Side-chain replacements in a nanobody against the CNT-1 PH domain

The target is the PH domain of cnt-1, an Arf-GAP with ANK repeat and PH domain-containing protein from Caenorhabditis elegans.

Target sequence: DVMMEGYLYKRSSNAFKTWNRRWFQIKDKQLLYSHRSTDLEPATIMEENLRICLVRPAPSNIDRIGCFELVTPTRIHLLQADSESLCQDWMRALQRTIL

Starting nanobody, numbered sequentially along the chain: QVQLQESGGGTVQPGGSLKLSCSAAPEDYKKLKQAGWFRQAPGQEREFVAGIFLSGGATYYADSVKGRFTISRDNAMNAVYLQMNSVKAEDTAVYYCAAASEVGPLTREESYAYWGQGTQVTVSS

The predicted pose of the binder on its target:
């Protein structure tokens, strides 16, 4: 069952720090994404076990509205929702999944 | 500034067990959000062994030790432990306890502000 889904931007880890729009889903304690909500191909797993992660607001030096971070044992994912309200919705959904 | 006190190192036979401890003063331990163990063999770079987020207790392990080592915490004793079972010759190293007052990736050395002095573990027949 999909707990939450929608478009988010994810910031690339390369030196250019580009933001890529992807269709994200919280499903089976995993965070998945694909290029579009209508894609038939298997989604990419961003994080296969959300229970070992933490979610937090983005640092104050990020000059973009709606950003949050998913902290995993190995890395930090910086994500952006379309609005501050949607950002709060995503953080709450992730937090509920982590608990 | 947090001082980490390591203990438990020594010599152990292959297949044996050893338990490492890492503690801090109560007022320092309360500020910590995560802890981990790293190790360095002679001539090698220091590598991640195991880590734990102290609030929720979630753990993560390097593939080389998964199933054999267990990281744990005892918040009442202000301590973090590494239980080493089924040890192998390649586990011989200086083991370092690390900790931080901010959350970050468990596997990265830069996530940790405080480091112990290291304790030697030697696996020999």
């Amino acid at each position: 069952d999909v707990m939450m889904e929608g478009y988010l931007y994810k910031r690339s880890s390369n030196a250019f720090k580009t933001w890529n729009r992807r269709w994200f889903q919280i499903k089976d304690k995993q965070l998945l994404y694909s290029h579009r909500s209508t894609d038939l191909e298997p989604a990419t797993i961003m994080e296969e076990n959300l229970r070992i992660c933490l979610v937090r607001p983005a640092p104050s030096n990020i000059d973009r509205i709606g950003c949050f971070e998913l902290v995993t044992p190995t890395r930090i994912h910086l994500l952006q929702a379309d609005s501050e309200s949607l950002c709060q919705d995503w953080m709450r959904a992730l937090q509920r999944t982590i608990l | 500034q947090v001082q980490l006190q390591e203990s438990g190192g020594g010599t152990v036979q292959p297949g044996g067990s050893l338990k490492l401890s890492c503690s801090a003063a109560p007022e320092d331990y309360k500020k910590l959000k995560q802890a981990g163990w790293f190790r360095q063999a002679p001539g090698q770079e220091r590598e991640f062994v195991a880590g734990i987020f102290l609030s929720g207790g979630a753990t993560y392990y390097a593939d080389s030790v998964k199933g054999r080592f267990t990281i744990s915490r005892d918040n009442a004793m202000n301590a973090v432990y590494l239980q080493m079972n089924s040890v192998k010759a390649e586990d011989t190293a200086v083991y370092y306890c690390a900790a931080a007052s901010e959350v970050g990736p468990l596997t990265r050395e830069e996530s940790y502000a405080y480091w112990g002095q290291g304790t030697q573990v030697t696996v020999s027949s």

All structures here are predicted, and every binding outcome is computed from them rather than measured.

The first mutant combines Y60→F and V103→I. The nanobody's Y60, in CDR2, rests on target I52, P73 and T74, while its V103, in CDR3, lies against target L54 and V71 and hydrogen-bonds through its backbone to target R56. Placed in the starting design, the pair shifts predicted binding very unfavorably. No reliable complex emerges, so either the lost hydroxyl or the added methyl group could be responsible.

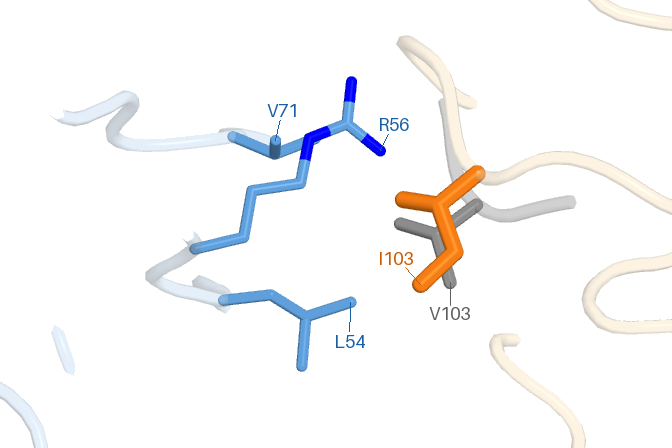
V103→I beside target L54, R56 and V71, with the old side chain gray, the new one orange and the target's residues blue. Here and below, any dashes link polar atoms that lie close in one sampled model; the discussion ignores those that don't recur across predictions.

Again from the starting design, V103→I is paired with Y60→K, which puts a flexible, charged chain where the ring meets target I52, P73 and T74. Where these replacements are made, predicted affinity drops steeply. The model cannot place the nanobody with confidence. Isoleucine is common to both mutants, but so is the loss of tyrosine.

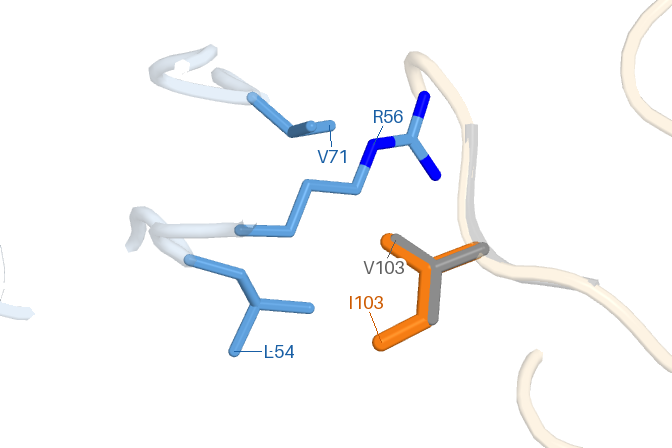
V103→I overlaid on the earlier pose, with target L54, R56 and V71.

V103→W, on its own, brings a large aromatic side chain to the spot against target L54 and V71. Predicted binding goes down. The pose is uncertain, and tryptophan may be too bulky to sit on these strand residues.

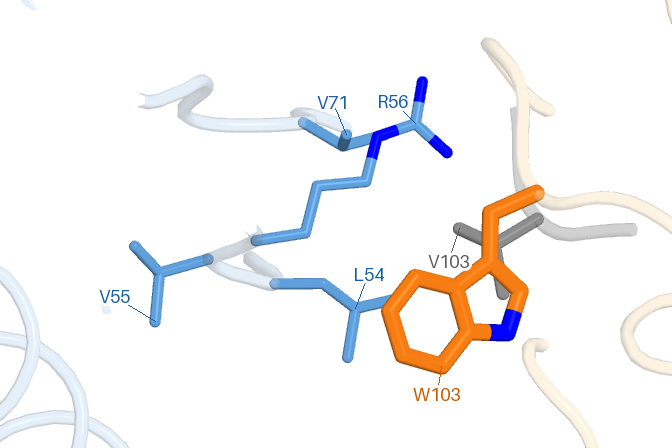
V103→W with target L54, V55, R56 and V71.

Next come Y60→I and L106→I. The nanobody's L106, in CDR3, leans on target P73 and shares a backbone hydrogen bond with it. The pair shifts computed binding strongly for the worse, leaving no dependable pose. Isoleucine branches close to the backbone, which might disturb that bond, though the missing ring at 60 could matter as much.

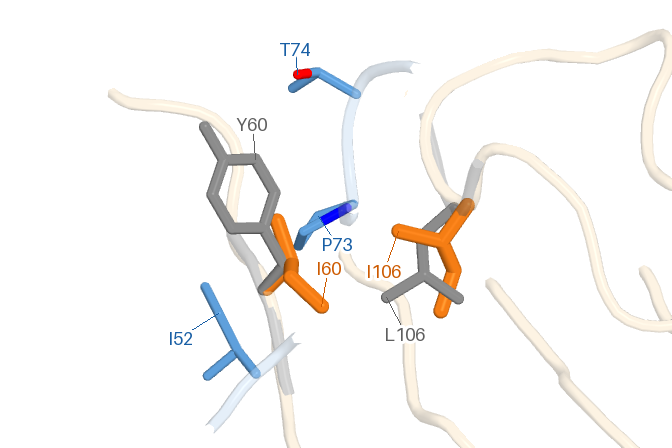
Y60→I and L106→I overlaid on the earlier pose, with target I52, P73 and T74.

F53→R and A58→L both alter CDR2, where F53 touches target L54 and A58 touches target I52. With both made, predicted affinity climbs, and this mutant becomes the best design so far. L58 keeps the contact with I52, while R53 only grazes target L54, V71, T72 and P73. In CDR3, T107 gains contact with target T74 and V103 loses target V71. Leucine plausibly covers the hydrophobic I52 better than alanine, but the credit cannot be divided.

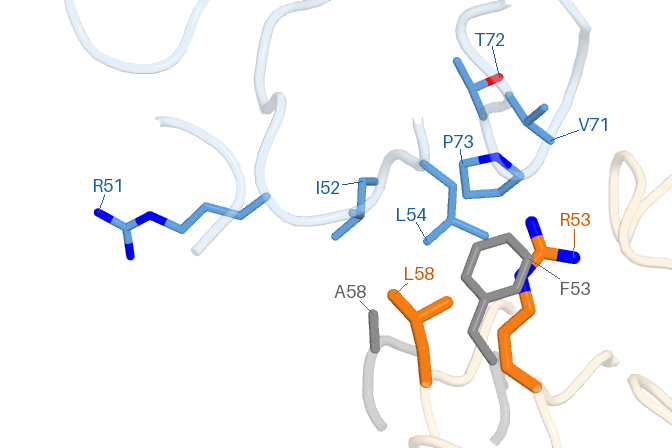
F53→R and A58→L with target R51, I52, L54, V71, T72 and P73.

With R53 and L58 carried forward, T107→A trims a threonine that touches target T74 and forms a backbone hydrogen bond with target P73. Binding is predicted to go down. The bond survives, but the T74 contact disappears, and the nanobody's Y60 and L106 lose their packing on T74 and P73, respectively. Threonine's side chain seems to help seat its neighbors on this target loop.

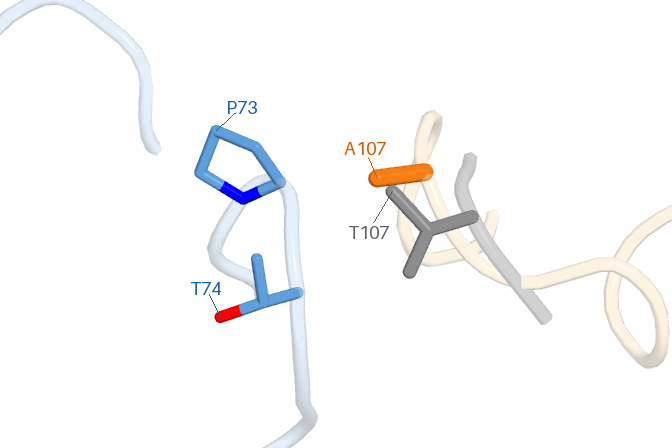
T107→A with target P73 and T74.

P105→V replaces the CDR3 proline lying across target T74, R75 and I76. Placed in the best design so far, it shifts predicted binding unfavorably. Valine touches the same residues, so the contacts do not explain the decline. Proline's ring restricts the backbone and may hold CDR3 in a shape that fits.

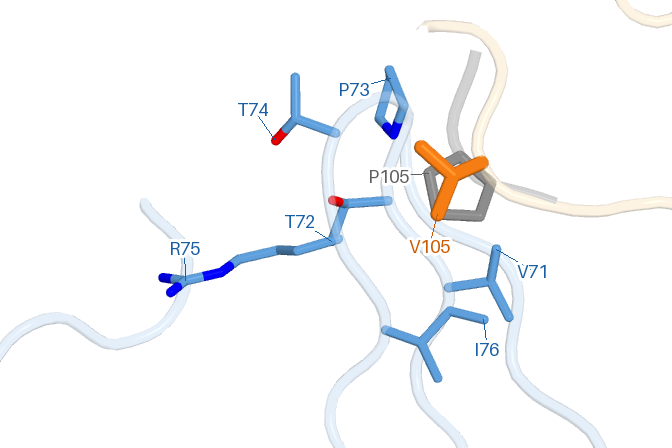
P105→V with target V71, T72, P73, T74, R75 and I76.

R53→M and R108→H remove two nanobody arginines, the first grazing target L54 and V71 to P73, the second brushing target T74. Here the modelled affinity slips. H108 hydrogen-bonds to the backbone of T74, but M53 finds no lasting contact. Losing R53 may cost more than the new bond returns, although neither replacement is tested alone.

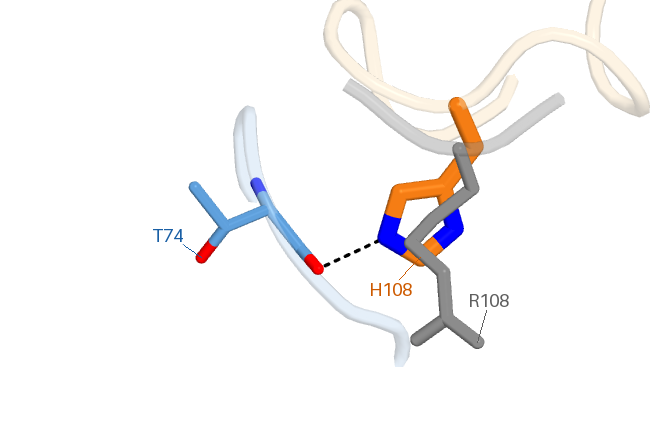
R108→H with target T74.

P105→W and L106→A enlarge the residue on target T74, R75 and I76 and shrink the one on target P73. Predicted binding falls a long way, and no trustworthy pose remains. Lost rigidity, added bulk and reduced cover of P73 could all contribute.

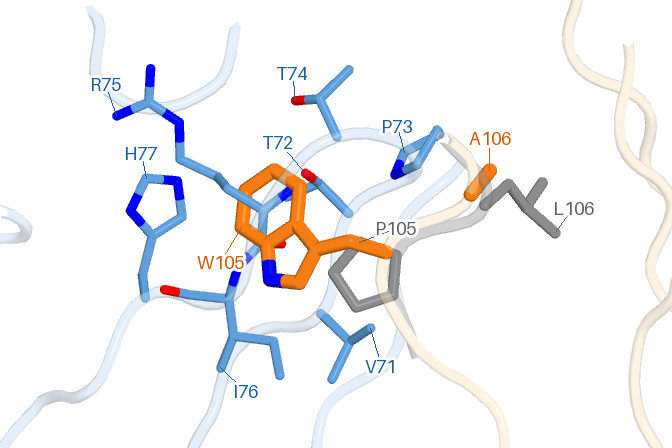
P105→W and L106→A overlaid on the earlier pose, with target residues V71 through H77.

V103→I returns alongside P105→Q, altering the nanobody's contacts with target L54 and with target T74, R75 and I76. In the best design so far, they shift computed binding very unfavorably. The complex is too uncertain to read. Flexible, polar glutamine is probably a poor substitute for proline, but isoleucine may share the blame.

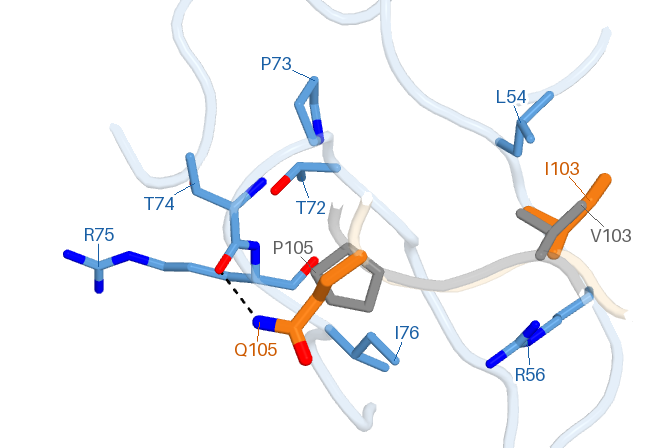
P105→Q and V103→I with target L54, R56 and T72 through I76.

P105→Y and L106→H put aromatic rings at the two positions covering target P73 to I76. Where they are made, predicted affinity plunges. No confident placement is found, perhaps because this stretch of CDR3 lies too close to the target to accommodate them.

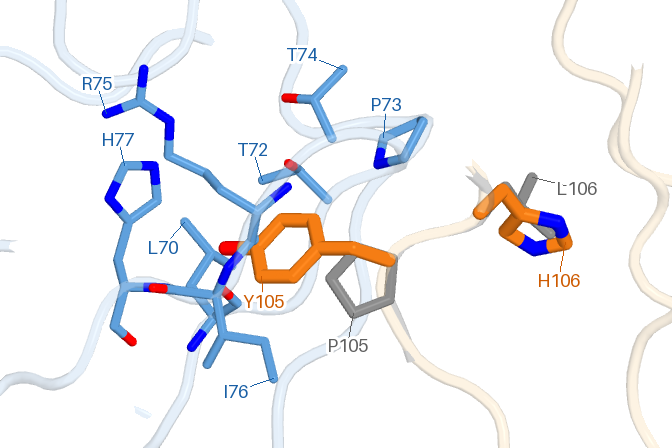
P105→Y and L106→H overlaid on the earlier pose, with target L70 and T72 through H77.

P105→L, made alone, offers target T74, R75 and I76 a longer hydrophobic side chain. Predicted binding goes down sharply, with no reliable pose. Taken with valine, this suggests that hydrophobicity cannot stand in for proline's compact, constrained shape.

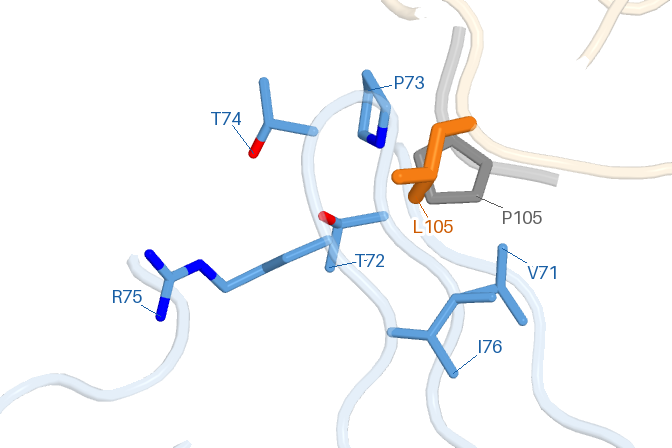
P105→L with target V71, T72, P73, T74, R75 and I76.

T107→W swaps the threonine beside target P73 and T74 for the largest side chain. Placed in the best design so far, it shifts modelled binding heavily for the worse. The nanobody no longer docks convincingly. A backbone hydrogen bond requires a close approach, which tryptophan may obstruct.

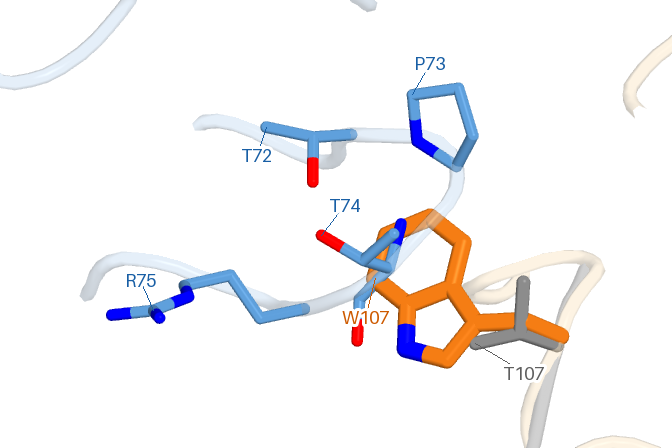
T107→W overlaid on the earlier pose, with target T72, P73, T74 and R75.

Y60→M is combined with G104→S. At this stage the nanobody's Y60 rests on target P73 and T74, and its G104 just reaches target V71. With these replacements, predicted affinity falls steeply and the pose becomes unreliable. Methionine lacks a flat ring to lay against proline, and serine may restrict a bend that glycine allows; either could account for it.

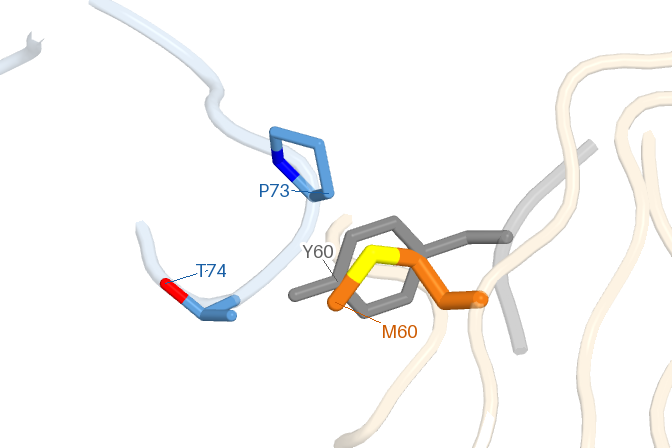
Y60→M with target P73 and T74.

T107→R puts a long, positive side chain in place of the threonine at target P73 and T74. Computed binding goes far down, without a credible complex. Since alanine and tryptophan also score below threonine, the position appears to suit a small side chain that still reaches T74.

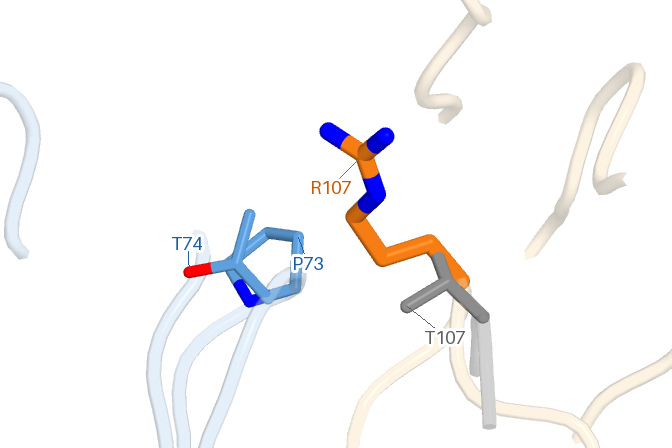
T107→R with target P73 and T74.

Y60→S and T107→K alter two nanobody residues that both meet target P73 and T74. Together they shift predicted binding very unfavorably, and no firm pose results. Serine keeps a hydroxyl but gives up the ring, while lysine probably shares arginine's difficulty.

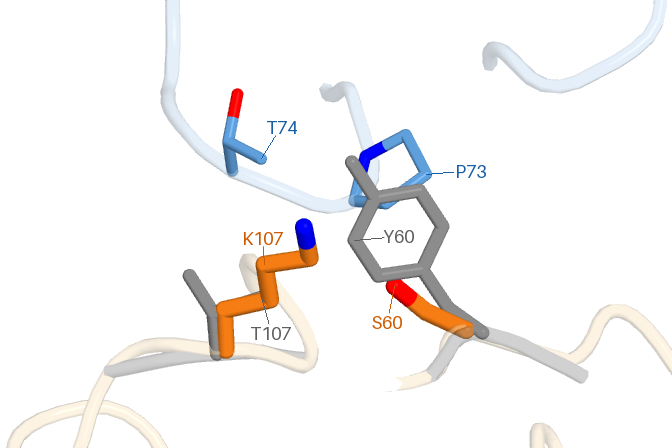
T107→K and Y60→S overlaid on the earlier pose, with target P73 and T74.

V103→N introduces a polar residue of similar size where valine touches target L54 and its backbone bonds to target R56. Where it is made, predicted affinity climbs, giving a new best design so far. Asparagine keeps both interactions, so the contacts offer no explanation. Set against tryptophan, the result suggests that compactness matters more here than hydrophobicity.

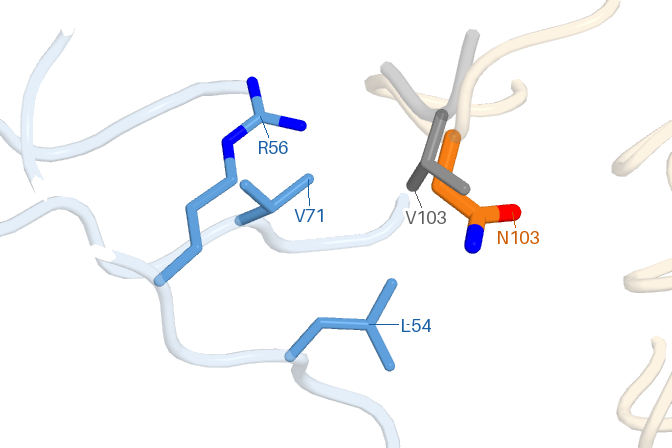
V103→N with target L54, R56 and V71.

With N103 retained, G56→R and T59→P change two CDR2 residues that have no lasting contact with the target. Predicted binding goes up, and both are kept. The nanobody's new R56 hydrogen-bonds to the backbone of target I98, despite lying near the like charge of target R51, and P59 grazes target I52. The nanobody's R53 also gains a hydrogen bond to the backbone of I52, and its L106 now packs against that residue. Arginine's reach and proline's stiffening of CDR2 may both help, but their effects are not separated.

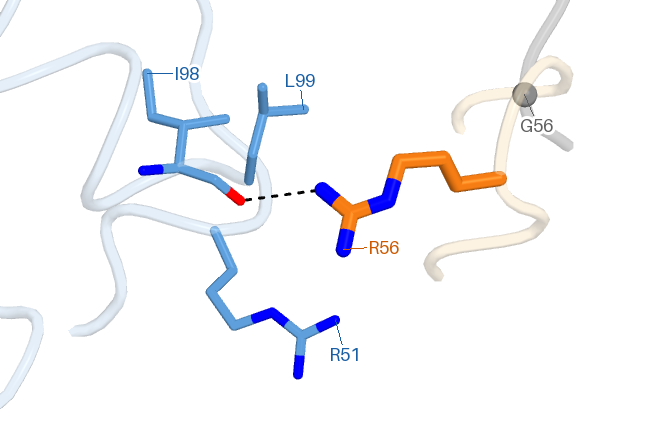
G56→R with target R51, I98 and L99.

This design is the best overall, carrying F53→R, G56→R, A58→L, T59→P and V103→N. Its interface is modelled with confidence, and it is predicted to bind far better than the starting nanobody.

Final sequence: QVQLQESGGGTVQPGGSLKLSCSAAPEDYKKLKQAGWFRQAPGQEREFVAGIRLSRGLPYYADSVKGRFTISRDNAMNAVYLQMNSVKAEDTAVYYCAAASENGPLTREESYAYWGQGTQVTVSS

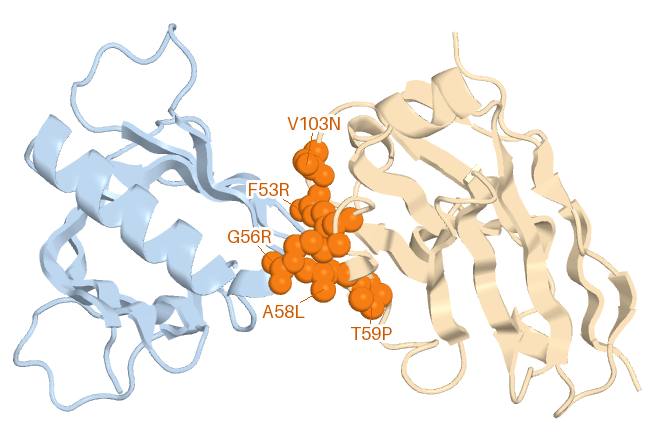
The whole final complex, with the target pale blue, the nanobody pale orange and the side chains that differ from the start as orange spheres.

The predictions favor a binder that fits closely around the target's P73 and T74 loop. In CDR3, that means proline at 105 across target T74, R75 and I76, then leucine at 106 and threonine at 107, both bonding through their backbones to P73. The nanobody's R108 adds a bond to the backbone of T74. Position 103 does best with compact asparagine, touching target L54 while its backbone bonds to target R56.

In CDR2, the favored design has leucine at 58 on target I52, proline at 59, tyrosine at 60 on target P73 and T74, and arginines at 53 and 56 reaching the backbone of target I52 and I98. Support for these, and for L106, comes from replacements made in pairs, so their individual worth is less certain. The predictions argue most directly against replacing P105, putting tryptophan at 103, and either trimming T107 or giving it a long or bulky substitute.